# Side-chain substitutions at a nanobody–thioesterase interface

The starting design is a nanobody that sits against a thioesterase from Pseudomonadota, mainly through its CDR3 loop. All structures and binding effects described here are computed, and none is measured.

Target: MGHMNVMYYINFFDQASCHALSACGYKWTEMGDQNMGFADVKHTVEYKGEQKVGSPIVVESCVTRRGRTSLTLKHRMTNAETGELAATMEVITIHFDLAARKPVPLREDTIELIDSLLVENPED

Starting design: DVQLVESGGGLVQAGGSLRVSCAASGRTSRIGIMGWFRQAPGKEREFVAAINWHGDDTYYADSVKGRFTISRDSAKNTVYLQMNSLKPEDTAVYYCAASNYLFVIGPPLPSSMDYWGQGTQVTVSS

Predicted starting complex, target first:
Amino acid sequence: MGHMNVMYYINFFDQASCHALSACGYKWTEMGDQNMGFADVKHTVEYKGEQKVGSPIVVESCVTRRGRTSLTLKHRMTNAETGELAATMEVITIHFDLAARKPVPLREDTIELIDSLLVENPED
Amino acid sequence: DVQLVESGGGLVQAGGSLRVSCAASGRTSRIGIMGWFRQAPGKEREFVAAINWHGDDTYYADSVKGRFTISRDSAKNTVYLQMNSLKPEDTAVYYCAASNYLFVIGPPLPSSMDYWGQGTQVTVSS
Repeated sequence: MGHMNVMYYINFFDQASCHALSACGYKWTEMGDQNMGFADVKHTVEYKGEQKVGSPIVVESCVTRRGRTSLTLKHRMTNAETGELAATMEVITIHFDLAARKPVPLREDTIELIDSLLVENPED
Repeated sequence: DVQLVESGGGLVQAGGSLRVSCAASGRTSRIGIMGWFRQAPGKEREFVAAINWHGDDTYYADSVKGRFTISRDSAKNTVYLQMNSLKPEDTAVYYCAASNYLFVIGPPLPSSMDYWGQGTQVTVSS
């Protein structure tokens, strides 16, 4: 099959989520040391056009909402050769204490940063 | 509400070096990506280099890889492009650009940039 399957899109978007969380102050290595993480509770994916396996792509991310324990992220995948939008994904993810297995508030020291990064209406 | 001002352009001989800078002012807290594009006469604007503001990731066009280095000074809200081993083909107007996107994987597209500077001329003589 010469087209990207759904798992290719999800894999790129998962990578993008890790980077977006790091930019929000949640680096993977530090979260592991602290037994903390994020758990995705909802994905909304829109597929805008078929892409061949191996197509050059660009993924751009933003944070669109902050809750007490949650972040909403939006990712946008574009074909780097044609400039056409390939897919989008909205992610709702929850800050999570892995030992207690419970949602916890976002860290106080990240709130001002996250709020400064919010994009209310990403138009693409 | 974000202004980008480029400086440091000029005339340089082939093989030489030049450093251009871009200072951001205004509501800069929303900027997550900054970078450089260039446009030669009669050609379309093309990507040169970008840096994710909240990480160490950088991206370069193949034509400049190994010769150009993008860096940032967070305290001054400024990015720099160090251009070494300059060639006549590097002659262009260099535009600073910034985006409200938080992070990018891959070279950002011009259409993804929310803010643009006025440009600074770089001329490389043979």

Residues are numbered sequentially along each chain, without an antibody numbering scheme. Binder Leu102, Phe103 and Ile105 form backbone hydrogen bonds with a target strand at Val59 and Ser61, while their side chains reach the helix spanning Gln15 to Ala23. Binder Tyr101, Val104 and Ser112 gather around target Glu60. Each mutant is compared with the reference, the best design up to that point.

## 1. G106Y

Owing to G106Y, the complex is predicted to weaken. Binder Gly106 only grazes target Val58, and the mutant has no reliable pose. The CDR3 loop may need glycine's flexibility or lack room for a ring.

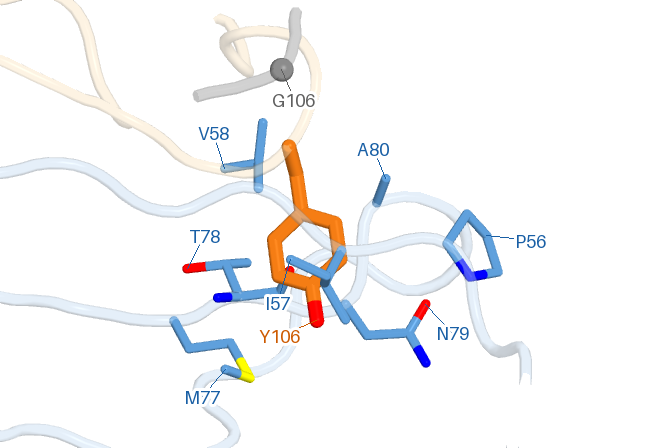
G106Y overlaid on the earlier pose near target Val58, with the old side chain gray, the new one orange and target residues blue. These views use one predicted model apiece and draw its polar contacts as dashes; the description keeps to bonds found in a majority of the models.

## 2. H54Y

Following H54Y, the modelled complex is less stable. His54 in CDR2 rests against target Ala23 and Leu117, whereas the tyrosine mutant cannot be placed confidently. The longer side chain may fit poorly between these helical residues.

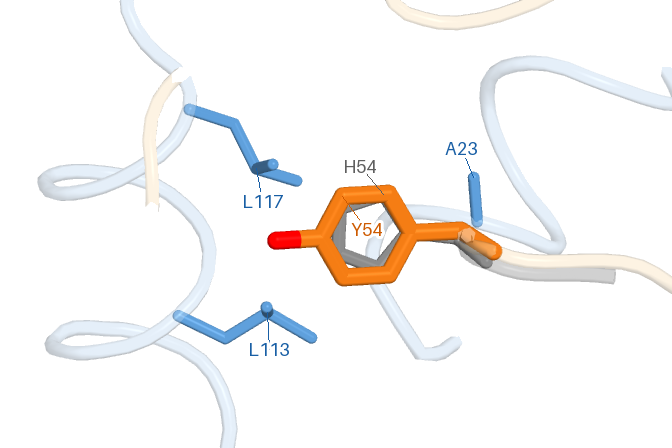
H54Y with target Ala23, Leu113 and Leu117.

## 3. Y101D

The binder receives Y101D, and predicted binding declines. Tyr101 packs against target Glu60, Ser61 and Arg76; the mutant's placement is uncertain. Aspartate offers less packing surface, and its charge may be repelled by Glu60.

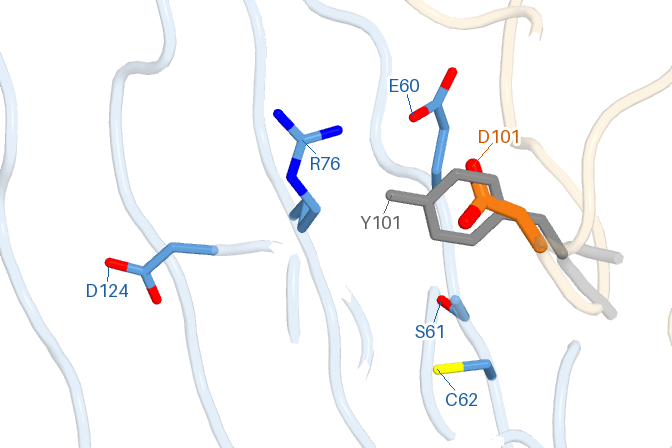
Y101D with target Glu60, Ser61 and Arg76.

## 4. F103G

The F103G mutant outperforms the reference in predicted binding. Glycine gives up the ring's contact with target His19 but retains the backbone hydrogen bond to Ser61. Elsewhere, binder Arg30 gains a hydrogen bond to the backbone of target Ser116, and binder Asp57 gains one to His19. The benefit may come from this resettling of the other loops. F103G is carried forward.

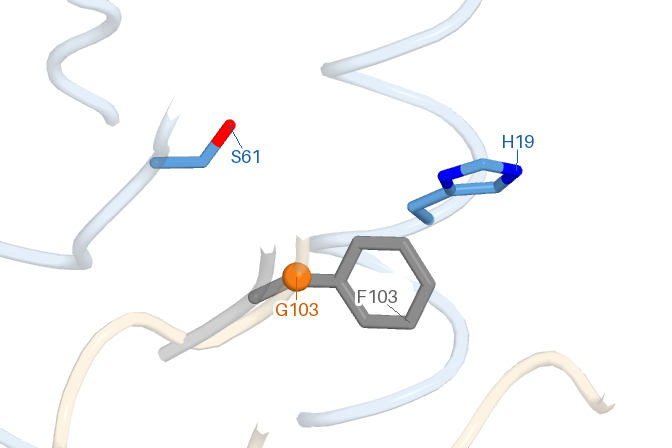
F103G with target His19 and Ser61.

## 5. R30D

With R30D, the computed complex weakens sharply. Arg30 in CDR1 hydrogen-bonds to the backbone of target Ser116 and Leu118, at the end of a helix. No dependable pose emerges with aspartate, which is shorter and cannot donate hydrogen bonds to backbone carbonyls.

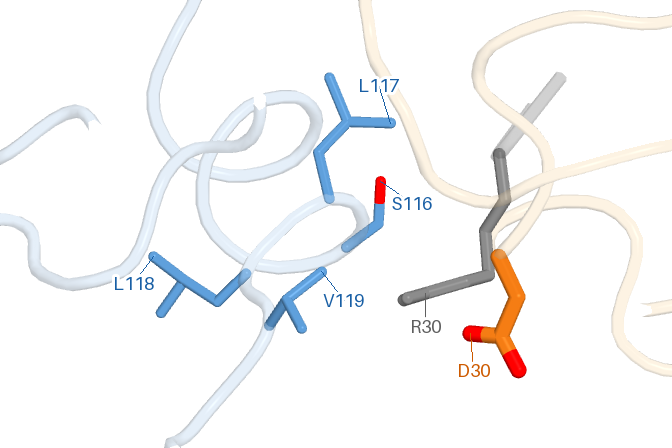
R30D with target Ser116 through Val119.

## 6. L102K

After L102K, the complex is predicted to be much less stable. Leu102 occupies a largely nonpolar site formed by target Ala20, Ala23, Ser61, Cys62, Val63 and Leu117. The mutant's pose is unresolved, plausibly because lysine would bury a charge without a partner.

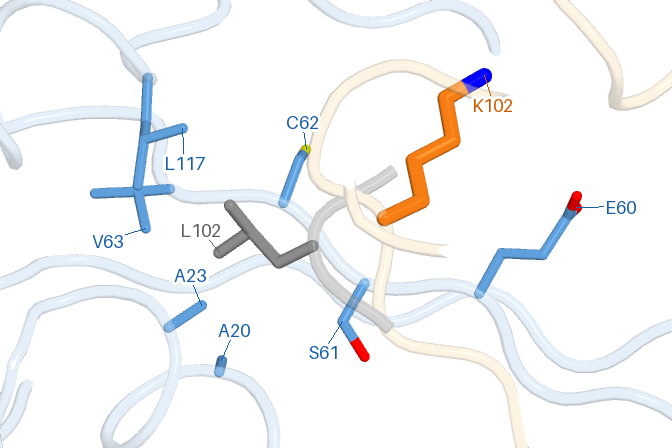
L102K with target Ala20, Ala23, Cys62, Val63 and Leu117.

## 7. Y101L

The substitution Y101L brings a large improvement in predicted binding. Leucine keeps tyrosine's packing against target Glu60 but no longer touches Ser61. Binder Ser29 gains a backbone hydrogen bond to target Ser116, while binder His54 and Leu102 reach target Leu113 and Cys24, respectively. Binder Leu109 loses target Ala80. A smaller, uncharged side chain may let the loops seat better. The reference now carries Y101L and F103G.

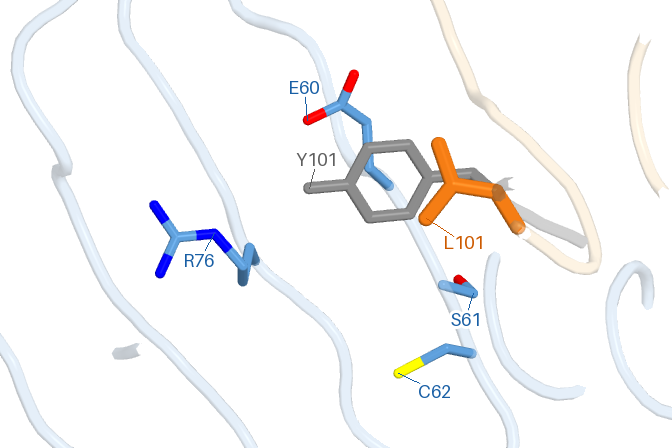
Y101L with target Glu60, Ser61 and Arg76.

## 8. G32V

The G32V mutant falls far below the reference in modelled binding. Gly32 lies at the edge of contact with target Leu117, and valine leaves the docking uncertain. Its branched side chain may crowd the interface or distort CDR1.

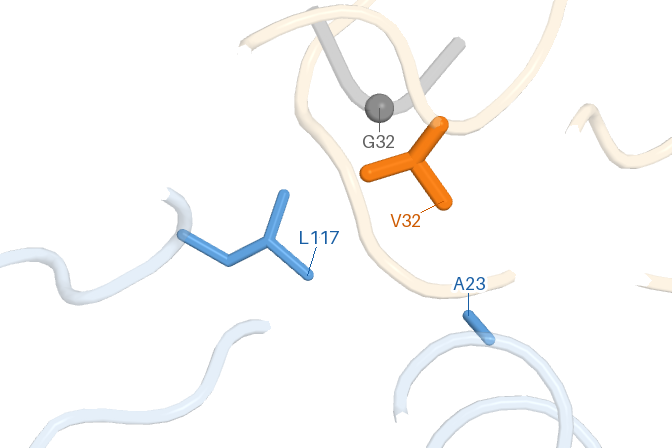
G32V with target Ala23 and Leu117.

## 9. L102H

Owing to L102H, the complex is expected to weaken greatly. Leucine's nonpolar site now includes target Cys24, and the histidine mutant finds no trustworthy pose. Together with the lysine result, this suggests that the site resists polar side chains.

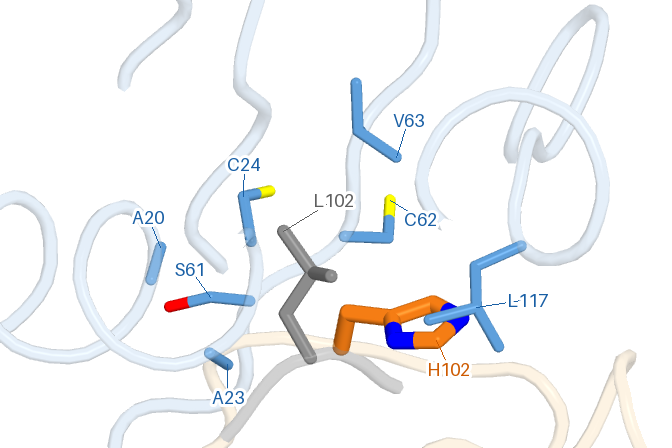
L102H overlaid on the earlier pose, with target Ala20, Ala23, Cys24 and Val63.

## 10. I105W

Following I105W, the modelled complex is about equally stable. Ile105 packs against target Gln15, Ala16 and His19. Tryptophan retains only His19 among these, along with the backbone hydrogen bond to Val59. Binder Leu109 trades packing on target Val58 and Glu60 for Ala80. The position appears to tolerate hydrophobic bulk, but the reference keeps isoleucine.

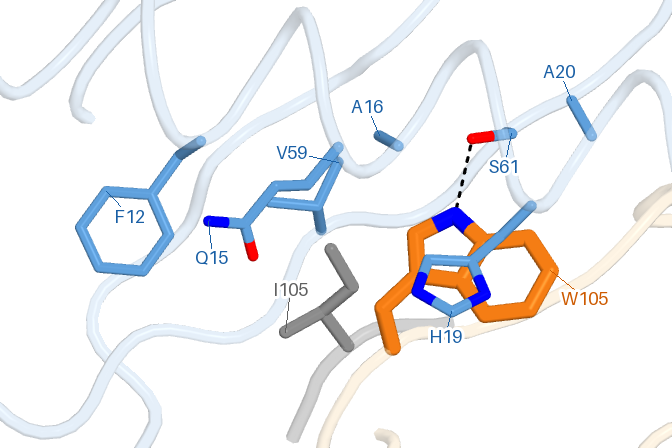
I105W with target Gln15, Ala16, His19 and Val59.

## 11. I31M

The binder receives I31M, and predicted binding drops steeply. Both isoleucine and methionine make only marginal contact with target Leu117, so the contacts do not explain the loss.

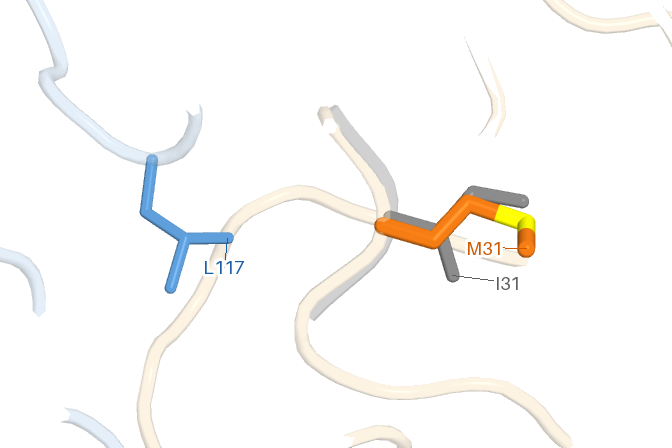
I31M with target Leu117.

## 12. I105R

The I105R mutant binds far less well than the reference in the prediction. Isoleucine's helix contacts and backbone bond to target Val59 give way to an uncertain pose. Since tryptophan is tolerated, arginine's charge is a likelier cause than its size.

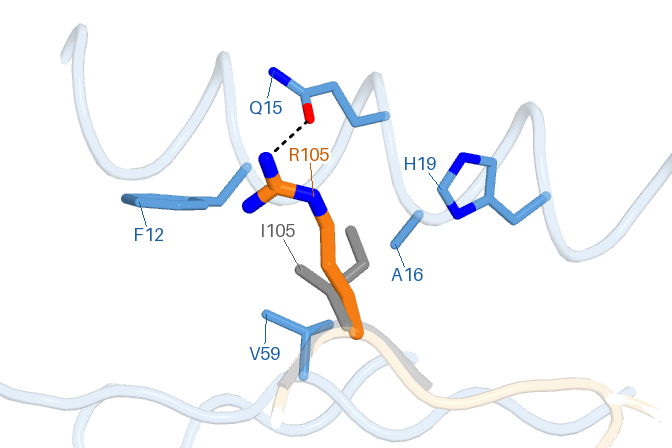
I105R with target Phe12, Gln15, Ala16, His19 and Val59.

## 13. L109F

With L109F, the computed complex weakens. Phenylalanine keeps leucine's contacts with target Val58 and Thr78 and adds Ala80 and Gly83. However, both the packing and the backbone hydrogen bond to target Glu60 disappear, and the added surface apparently fails to compensate.

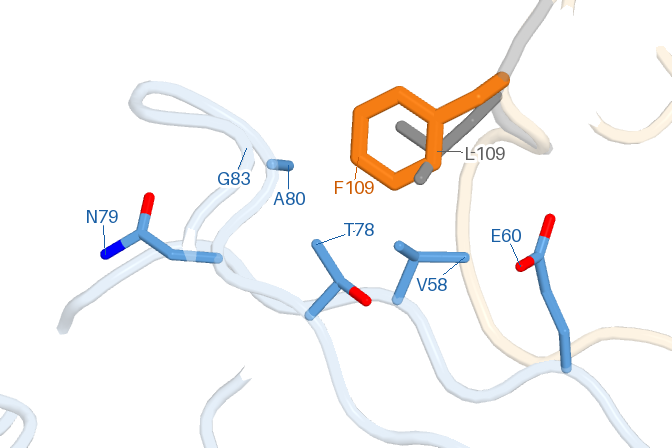
L109F with target Val58, Glu60, Thr78, Ala80 and Gly83.

## 14. S112N

After S112N, the predicted complex is far less stable. Ser112 hydrogen-bonds to target Glu60, whereas the mutant lacks a credible pose. Asparagine can also donate hydrogen bonds, but its longer amide may miss the geometry that suits the hydroxyl.

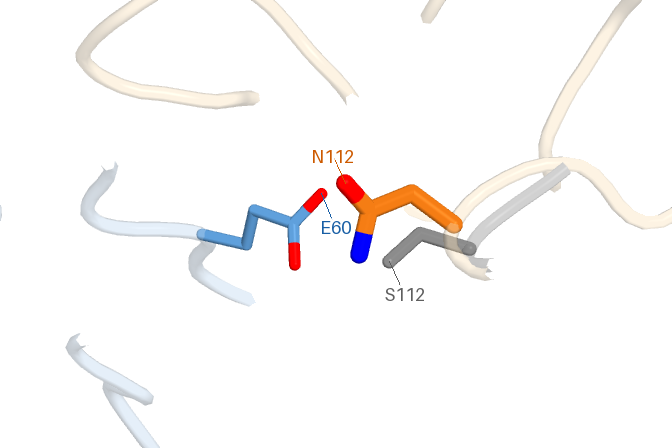
S112N overlaid on the earlier pose beside target Glu60.

## 15. G103Q

The substitution G103Q greatly improves predicted binding. Glycine supplies only a backbone hydrogen bond to target Ser61. Glutamine preserves it, adds a side-chain hydrogen bond to Ser61, and packs against target His19, Ala20 and Ser61. Filling this space between helix and strand probably outweighs the loss of binder Leu109's packing on target Glu60. The reference now carries Leu101 and Gln103.

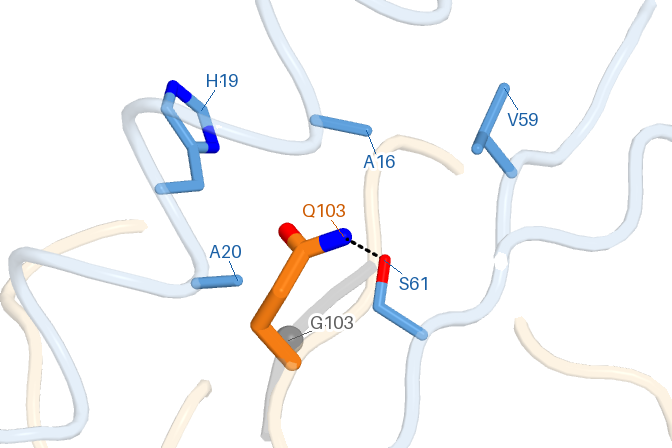
G103Q with target His19, Ala20 and Ser61.

## 16. Q103F

The Q103F mutant roughly parallels the reference in computed binding. Phenylalanine retains packing on target His19 and the backbone bond to Ser61, but loses glutamine's other contacts. The extra hydrogen bond therefore seems dispensable. Glycine's earlier advantage over phenylalanine arose with Tyr101 present, which suggests that the preference at 103 depends on position 101. Gln103 stays.

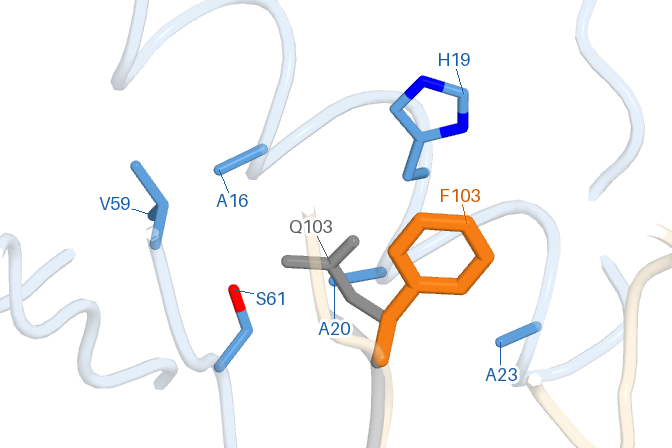
Q103F with target His19, Ala20 and Ser61.

## 17. L101R

Owing to L101R, the modelled complex weakens severely. Like leucine, arginine packs against target Glu60. It also reaches Cys62 and hydrogen-bonds to the backbone of Glu123, but presses against the like-charged target Arg76. Hydrogen bonds from binder Arg30 to target Ser116 and from binder Leu109 to target Glu60 vanish. With aspartate also unfavorable, the neighboring Glu60 and Arg76 may penalize either charge.

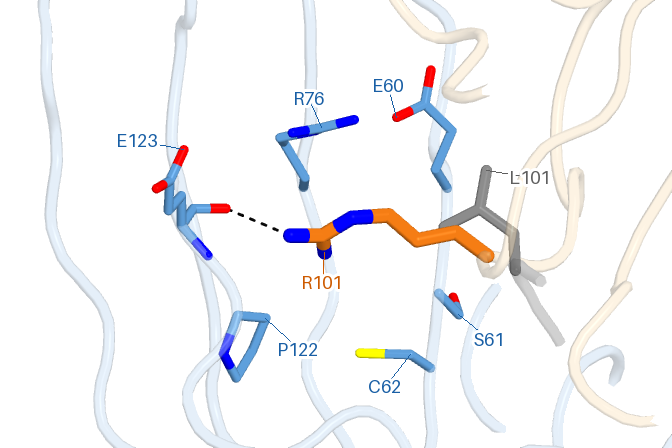
L101R with target Glu60, Cys62, Arg76 and Glu123.

## What the target favors

The best design is the mutant from step 15, which differs from the start by Y101L and F103Q. It has a confidently modelled interface and is predicted to bind far better than the starting design.

Final design: DVQLVESGGGLVQAGGSLRVSCAASGRTSRIGIMGWFRQAPGKEREFVAAINWHGDDTYYADSVKGRFTISRDSAKNTVYLQMNSLKPEDTAVYYCAASNLLQVIGPPLPSSMDYWGQGTQVTVSS

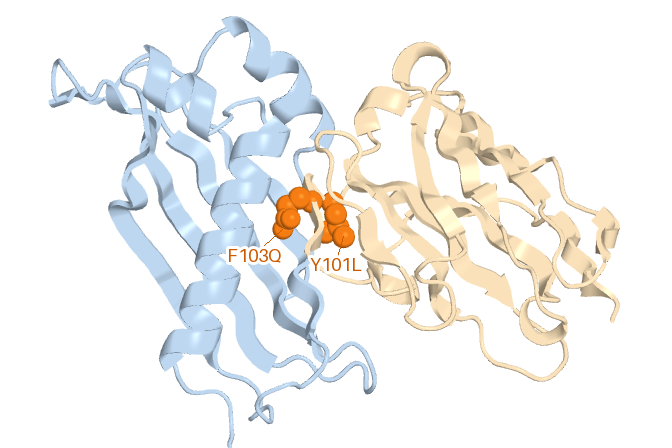
The final complex, with the target pale blue, the binder pale orange and the side chains that differ from the start as orange spheres.

The predictions favor a CDR3 that pairs its backbone with target Val59 and Ser61 and places leucine at 102 in the nonpolar site around target Ala20, Ala23, Cys24, Cys62 and Val63. Binder position 101 does best with a compact, uncharged leucine. Alongside it, position 103 accepts glutamine or phenylalanine against target His19, and position 105 accepts hydrophobic isoleucine or tryptophan. Binder Leu109 and Ser112 supply hydrogen bonds to target Glu60, while binder Arg30 and His54 engage the helix carrying target Leu113 and Ser116.

The predictions disfavor charge at binder positions 101, 102 and 105, histidine at 102, aspartate at 30 and methionine at 31. They also disfavor the larger side chains tried in place of binder Gly32, His54, Gly106, Leu109 and Ser112. Added contacts can accompany weaker predicted binding when existing hydrogen bonds are lost.